Interviewer: What chemical problem does this site on the Asp23/Gls24 family envelope stress response protein from Brachybacterium phenoliresistens pose?

Designer: It mixes leucines and valines with charged residues across helix, strand and loop. A binder has to cover nonpolar surface without stranding polar groups that give up their water. All the structures and binding effects here are computed, and none is measured.

Interviewer: The target sequence is: MTVTGLDTLVRGSTTVPRQVVARIAEQAAAETAASAAGRGARPAARPDADCELYGRTAVLRLEVDLAHPVPLAATLRSLRAHVVRRVEALAGVSVGRLDVEIRALRPQDPARGGPR

The starting minibinder, of 76 residues, is: DRVRVRFDADGKMSPTPGDLSAIPDPRERLIRRSAYIQAVLEENPPAEAARRLAAFRARYGAGYDRGLAYYRRLFQ

Predicted starting complex, target first:
Amino acid sequence: MTVTGLDTLVRGSTTVPRQVVARIAEQAAAETAASAAGRGARPAARPDADCELYGRTAVLRLEVDLAHPVPLAATLRSLRAHVVRRVEALAGVSVGRLDVEIRALRPQDPARGGPR
Amino acid sequence: DRVRVRFDADGKMSPTPGDLSAIPDPRERLIRRSAYIQAVLEENPPAEAARRLAAFRARYGAGYDRGLAYYRRLFQ
Repeated sequence: MTVTGLDTLVRGSTTVPRQVVARIAEQAAAETAASAAGRGARPAARPDADCELYGRTAVLRLEVDLAHPVPLAATLRSLRAHVVRRVEALAGVSVGRLDVEIRALRPQDPARGGPR
Repeated sequence: DRVRVRFDADGKMSPTPGDLSAIPDPRERLIRRSAYIQAVLEENPPAEAARRLAAFRARYGAGYDRGLAYYRRLFQ
């Protein structure tokens, strides 16, 4: 009877469901999008994420709105870094791939940006 | 159909332009064209960047020129 308890703990039986990983990614992306948007931006639609797990490695797909004008590559790198950090810290899985789809580029202040 | 960016495990970003002709808002089209140009220039060696941007210019013509002008204003 002593075989089951220790072996279970050693094998790392604590796994996080992929839906929880997806929710962590959505929240982290929302935090990054809000930070990049500045003070006058309207609330963005919530990011939407999917996750597949392969052992302890996550493959993530994420749909976001981003503000404009922003430094786009820097903003996307910050978004990725924050998502990866939060998924690793809270779910204990690494991120093997992150695909980001930009649903919309939203003006921060349409009156100040002017019509084009 | 939309602008997509892929990050591999090491954080290398690989952007794609998507179908820019399907975006009806001219301001959004301009921003997405410049986002693609920006990402190609930042993530690729000069020879590969030149190849990808030549293909993009061949496909999108005047949209490329406006996107490049917008990009240059952001990074000059």

What does I31S do in the binder's first helix?

Designer: Computed binding is about level. The substitution trades a branched hydrocarbon for a small hydroxyl side chain, but neither design docks convincingly, so there are no reliable contacts to compare. The start remains the baseline.

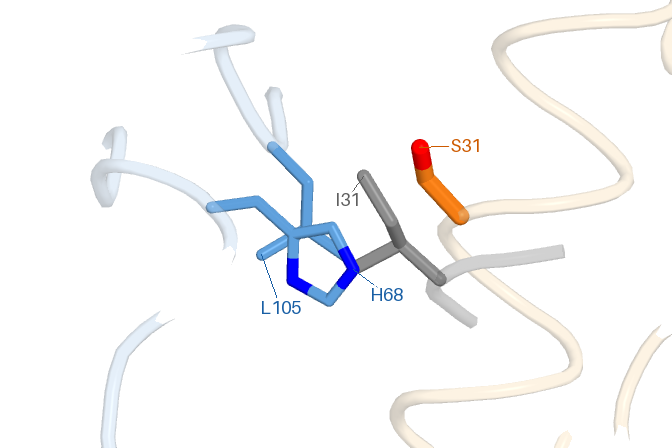
I31S near target His68 and Leu105, with the old side chain gray, the new one orange and target residues blue. Here and below, any dashes link polar atoms that lie close in one sampled model; the description keeps to bonds found in a majority of the models.

Interviewer: And F7D, in the first strand?

Designer: It is predicted to impair binding. Replacing an aromatic ring with a carboxylate may sacrifice nonpolar packing, though the binder's placement is uncertain with either.

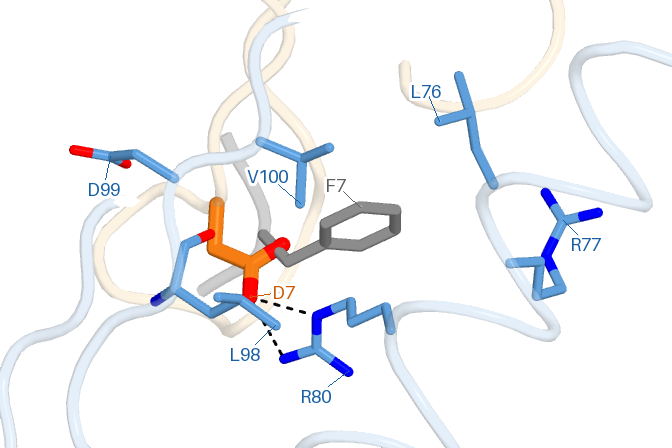
F7D with target Leu76, Arg77, Arg80, Leu98, Asp99 and Val100.

Interviewer: What about D8P next door?

Designer: That variant underperforms in silico. Proline lacks a backbone NH and often disrupts strands, which is a possible cause, but no trustworthy complex emerges to check it against.

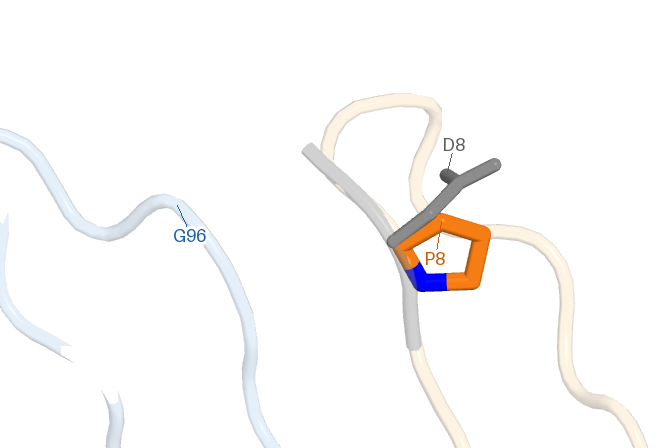
D8P with target Gly96.

Interviewer: How does F7V fare?

Designer: Computed binding goes down, and the docking stays unresolved. Valine is nonpolar and suits strands, so its result alongside aspartate's suggests that the size or shape of the binder's Phe7 matters.

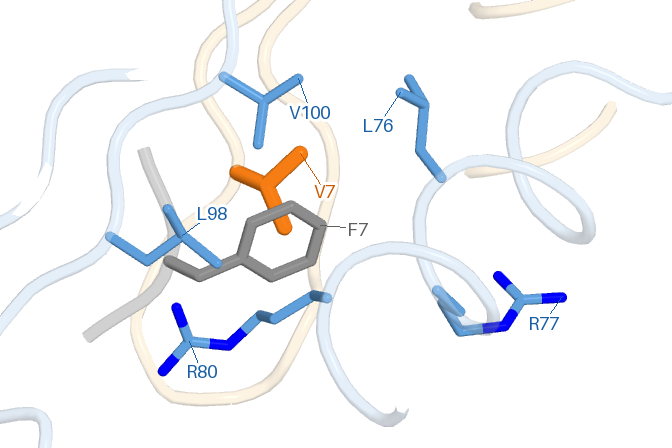
F7V with target Leu76, Arg77, Arg80, Leu98 and Val100.

Interviewer: And V5K in the same strand?

Designer: It is computed to be unfavorable. A long, charged side chain replaces a compact nonpolar one, but without a settled binding mode I can't locate the cost.

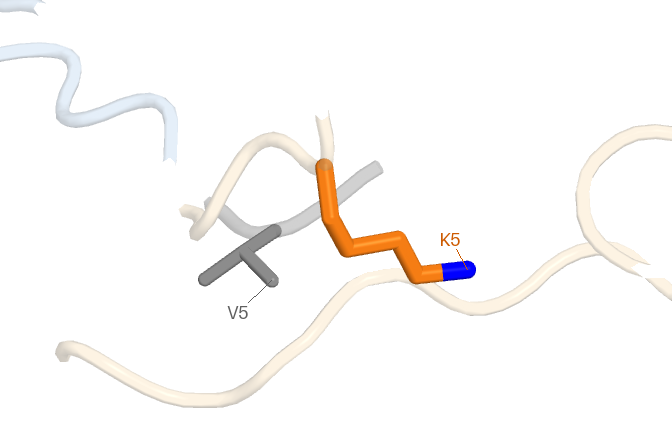
V5K, with the old binder laid onto the new pose and no target residue close enough to draw.

Interviewer: What happens with R2W, in the N-terminal loop?

Designer: Predicted binding hardly moves. Exchanging a positive charge for a large ring leaves the docking ambiguous, and the baseline stands.

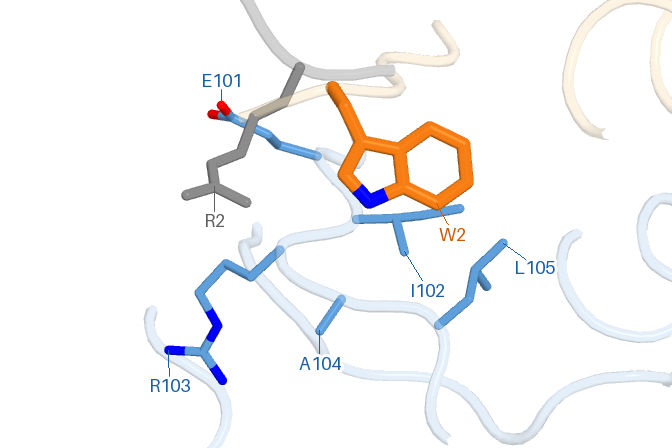
R2W with target Glu101, Ile102, Arg103, Ala104 and Leu105.

Interviewer: How about R33M in the first helix?

Designer: It is predicted to improve binding and becomes the baseline. The binder now adopts a credible pose, yet its Met33 makes no consistent contact with the target. The benefit may be indirect, perhaps through the binder's own packing.

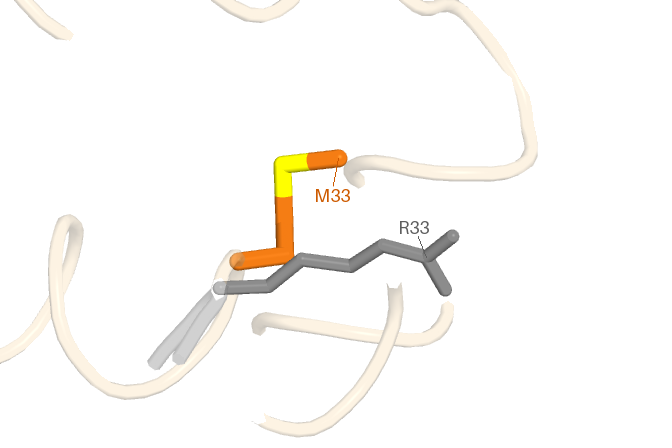
R33M, with no target residue close enough to draw.

Interviewer: What does L74R do in the third helix?

Designer: The modelled interface deteriorates. The binder's Leu74 rests against target His68 and Pro69, and with arginine the pose becomes unreliable again. Those rings probably suit a nonpolar neighbor better than a long cation.

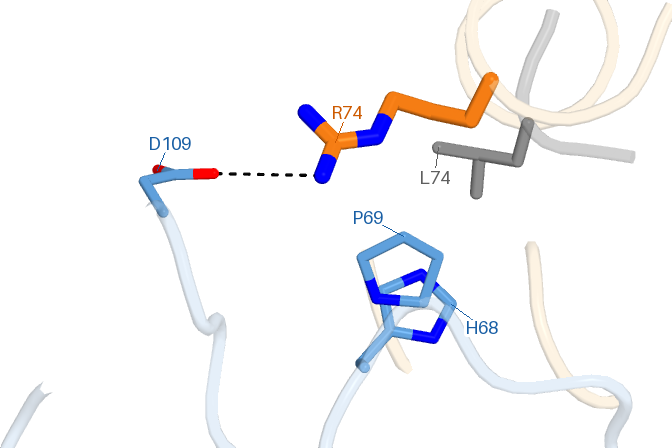
L74R with target His68, Pro69 and Asp109.

Interviewer: And A39I in the first helix?

Designer: Computed binding goes up sharply, and this variant is the new baseline. The binder's Ala39 has no lasting contact with the target, whereas isoleucine reaches Leu72 and Leu76 on the target's helix. The larger side chain likely fills a gap and shields those leucines from water.

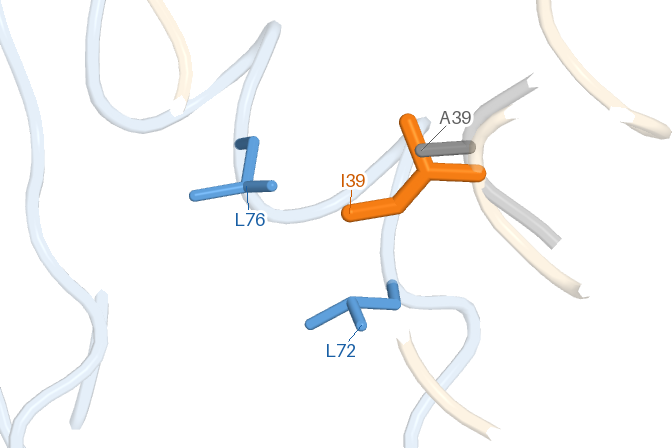
A39I with target Leu72 and Leu76.

Interviewer: What about R32K in that helix?

Designer: It is computed to be roughly neutral, so arginine stays. The binder's Arg32 hydrogen-bonds to the backbone of target Ile102 and Arg103, while lysine keeps only the Arg103 link. Elsewhere, binder Arg2 gains a salt bridge to target Glu63, which may offset the loss.

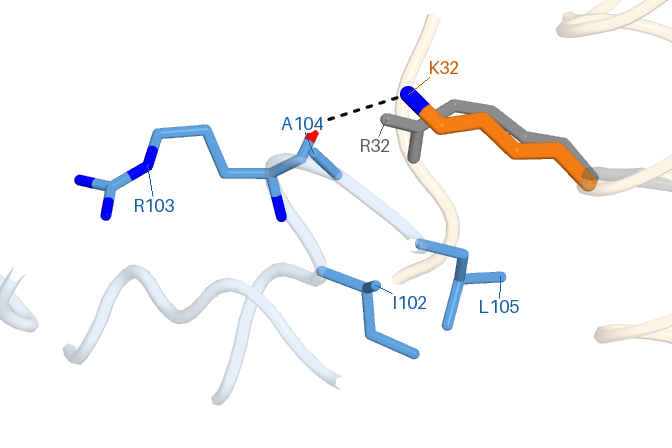
R32K with target Ile102, Arg103, Ala104 and Leu105.

Interviewer: Back in the third helix, how does L74S fare?

Designer: It underperforms the baseline in silico. Serine still touches target Pro69, as leucine does, but binder Val3 loses its packing against target Ile102, and binder Arg4 its salt bridge to target Glu101. With the arginine result, this suggests that leucine's nonpolar bulk helps seat the whole binder.

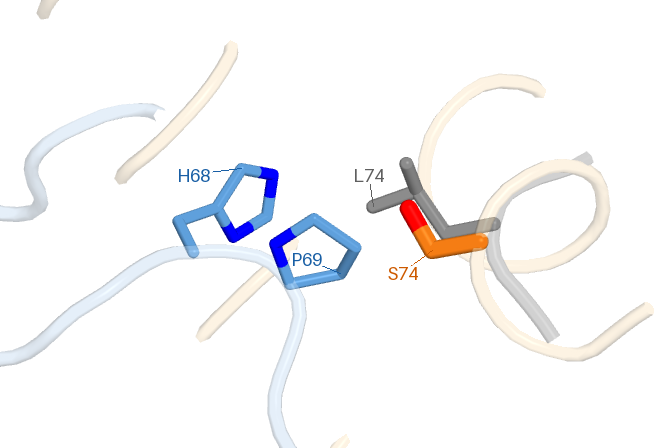
L74S with target His68 and Pro69.

Interviewer: And A35K in the first helix?

Designer: The modelled interface deteriorates severely. The binder's Ala35 only grazes target Leu72 and Leu105, and lysine presses against both. Meanwhile binder Arg2, Val3 and Ile31 lose contacts with target Glu101, Ile102 and His68, respectively. A long, charged side chain among leucines probably wedges the partners apart.

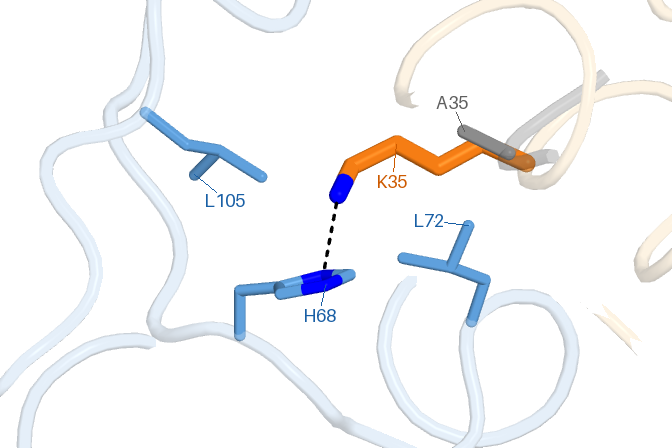
A35K with target His68, Leu72 and Leu105.

Interviewer: What does E43K do farther along that helix?

Designer: It is predicted to impair binding greatly. The binder's Glu43 lies against target Ala73 and forms a salt bridge with Arg77, whereas lysine puts a positive charge beside that arginine. The likely repulsion seems to spread: binder Arg2 and Val3 again lose those contacts, and binder Tyr70 loses its hydrogen bond to target His68.

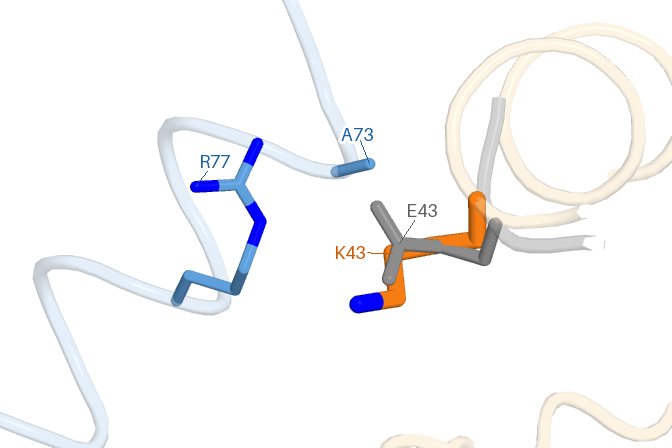
E43K with target Ala73 and Arg77.

Interviewer: How about V3P in the N-terminal loop?

Designer: Computed binding drops. The binder's Val3 both packs against target Ile102 and hydrogen-bonds to it, backbone to backbone. Proline loses that bond and merely brushes target Val100, Glu101 and Ile102. Its missing NH and constrained backbone are probably ill suited to pairing with a strand.

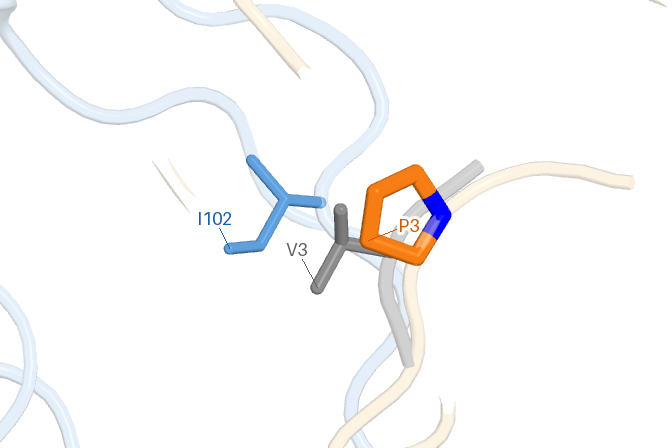
V3P with target Ile102.

Interviewer: And N44L, in the loop after the first helix?

Designer: This variant outperforms the baseline in silico and replaces it. Neither asparagine nor leucine engages the target consistently. Binder Met13 and Glu42 even lose their packing against target Ala73, along with Glu42's hydrogen bond to its backbone, so the contacts don't explain the gain.

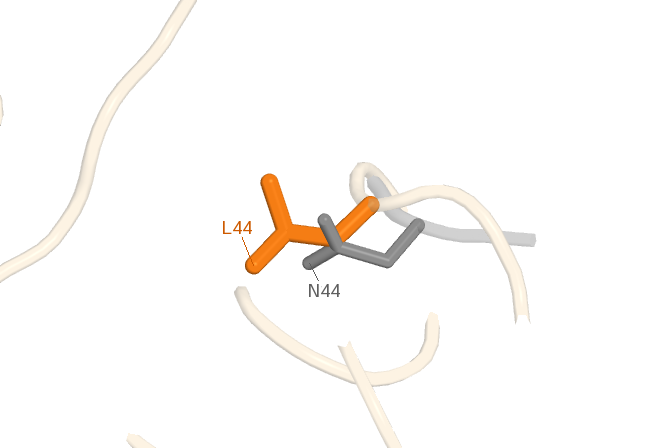
N44L, with no target residue close enough to draw.

Interviewer: What happens with R6E in the first strand?

Designer: Predicted binding is essentially unchanged, and Arg6 stays. This binder residue forms a salt bridge with target Asp99 but sits near the like charge of Arg97. Glutamate reverses the arrangement, pairing with Arg97 and lying near Asp99. Either charge apparently brings both attraction and repulsion.

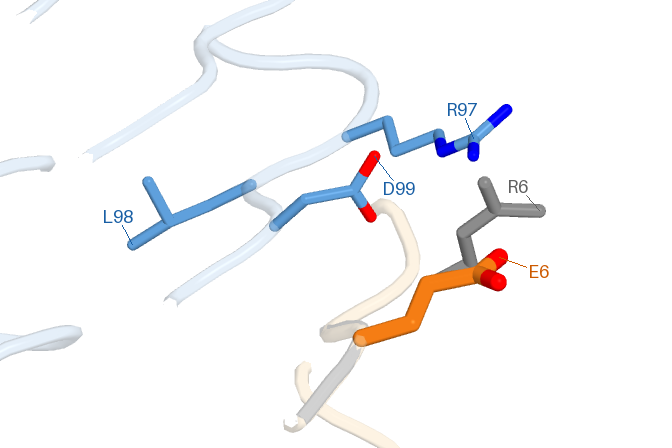
R6E with target Arg97, Leu98 and Asp99.

Interviewer: Which design is best overall?

Designer: The one carrying R33M, A39I and N44L. It is predicted to bind far better than the start, with a confidently modelled interface.

Its sequence is: DRVRVRFDADGKMSPTPGDLSAIPDPRERLIRMSAYIQIVLEELPPAEAARRLAAFRARYGAGYDRGLAYYRRLFQ

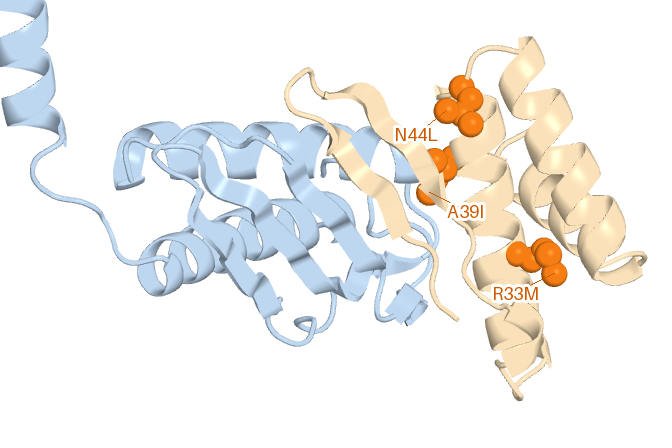
The final complex, with the target pale blue, the binder pale orange and the side chains that differ from the start as orange spheres.

Interviewer: So what does this target want from a binder?

Designer: The predictions favor backbone pairing along its strand, with nonpolar packing on the adjacent helix. Binder Val3, Val5 and Phe7 pair with target Ile102, Val100 and Leu98, respectively, and binder Arg32 adds hydrogen bonds to the target's backbone. The binder's Phe7 also nestles against target Leu76, Arg80, Leu98 and Val100, and its Ile39 covers target Leu72 and Leu76. At the target's loop, binder Tyr70 hydrogen-bonds to His68, while Leu74 and Phe75 cover Pro69.

On the binder, the models therefore prefer sizeable nonpolar side chains at 7, 39 and 74, and an acid at 43 facing target Arg77. They tolerate either charge at 6 and lysine at 32, and they favor Met33 and Leu44 for reasons the contacts leave open. They argue against proline at 3 or 8, lysine at 5 or in place of the small Ala35, arginine or serine at 74, and a positive charge at 43.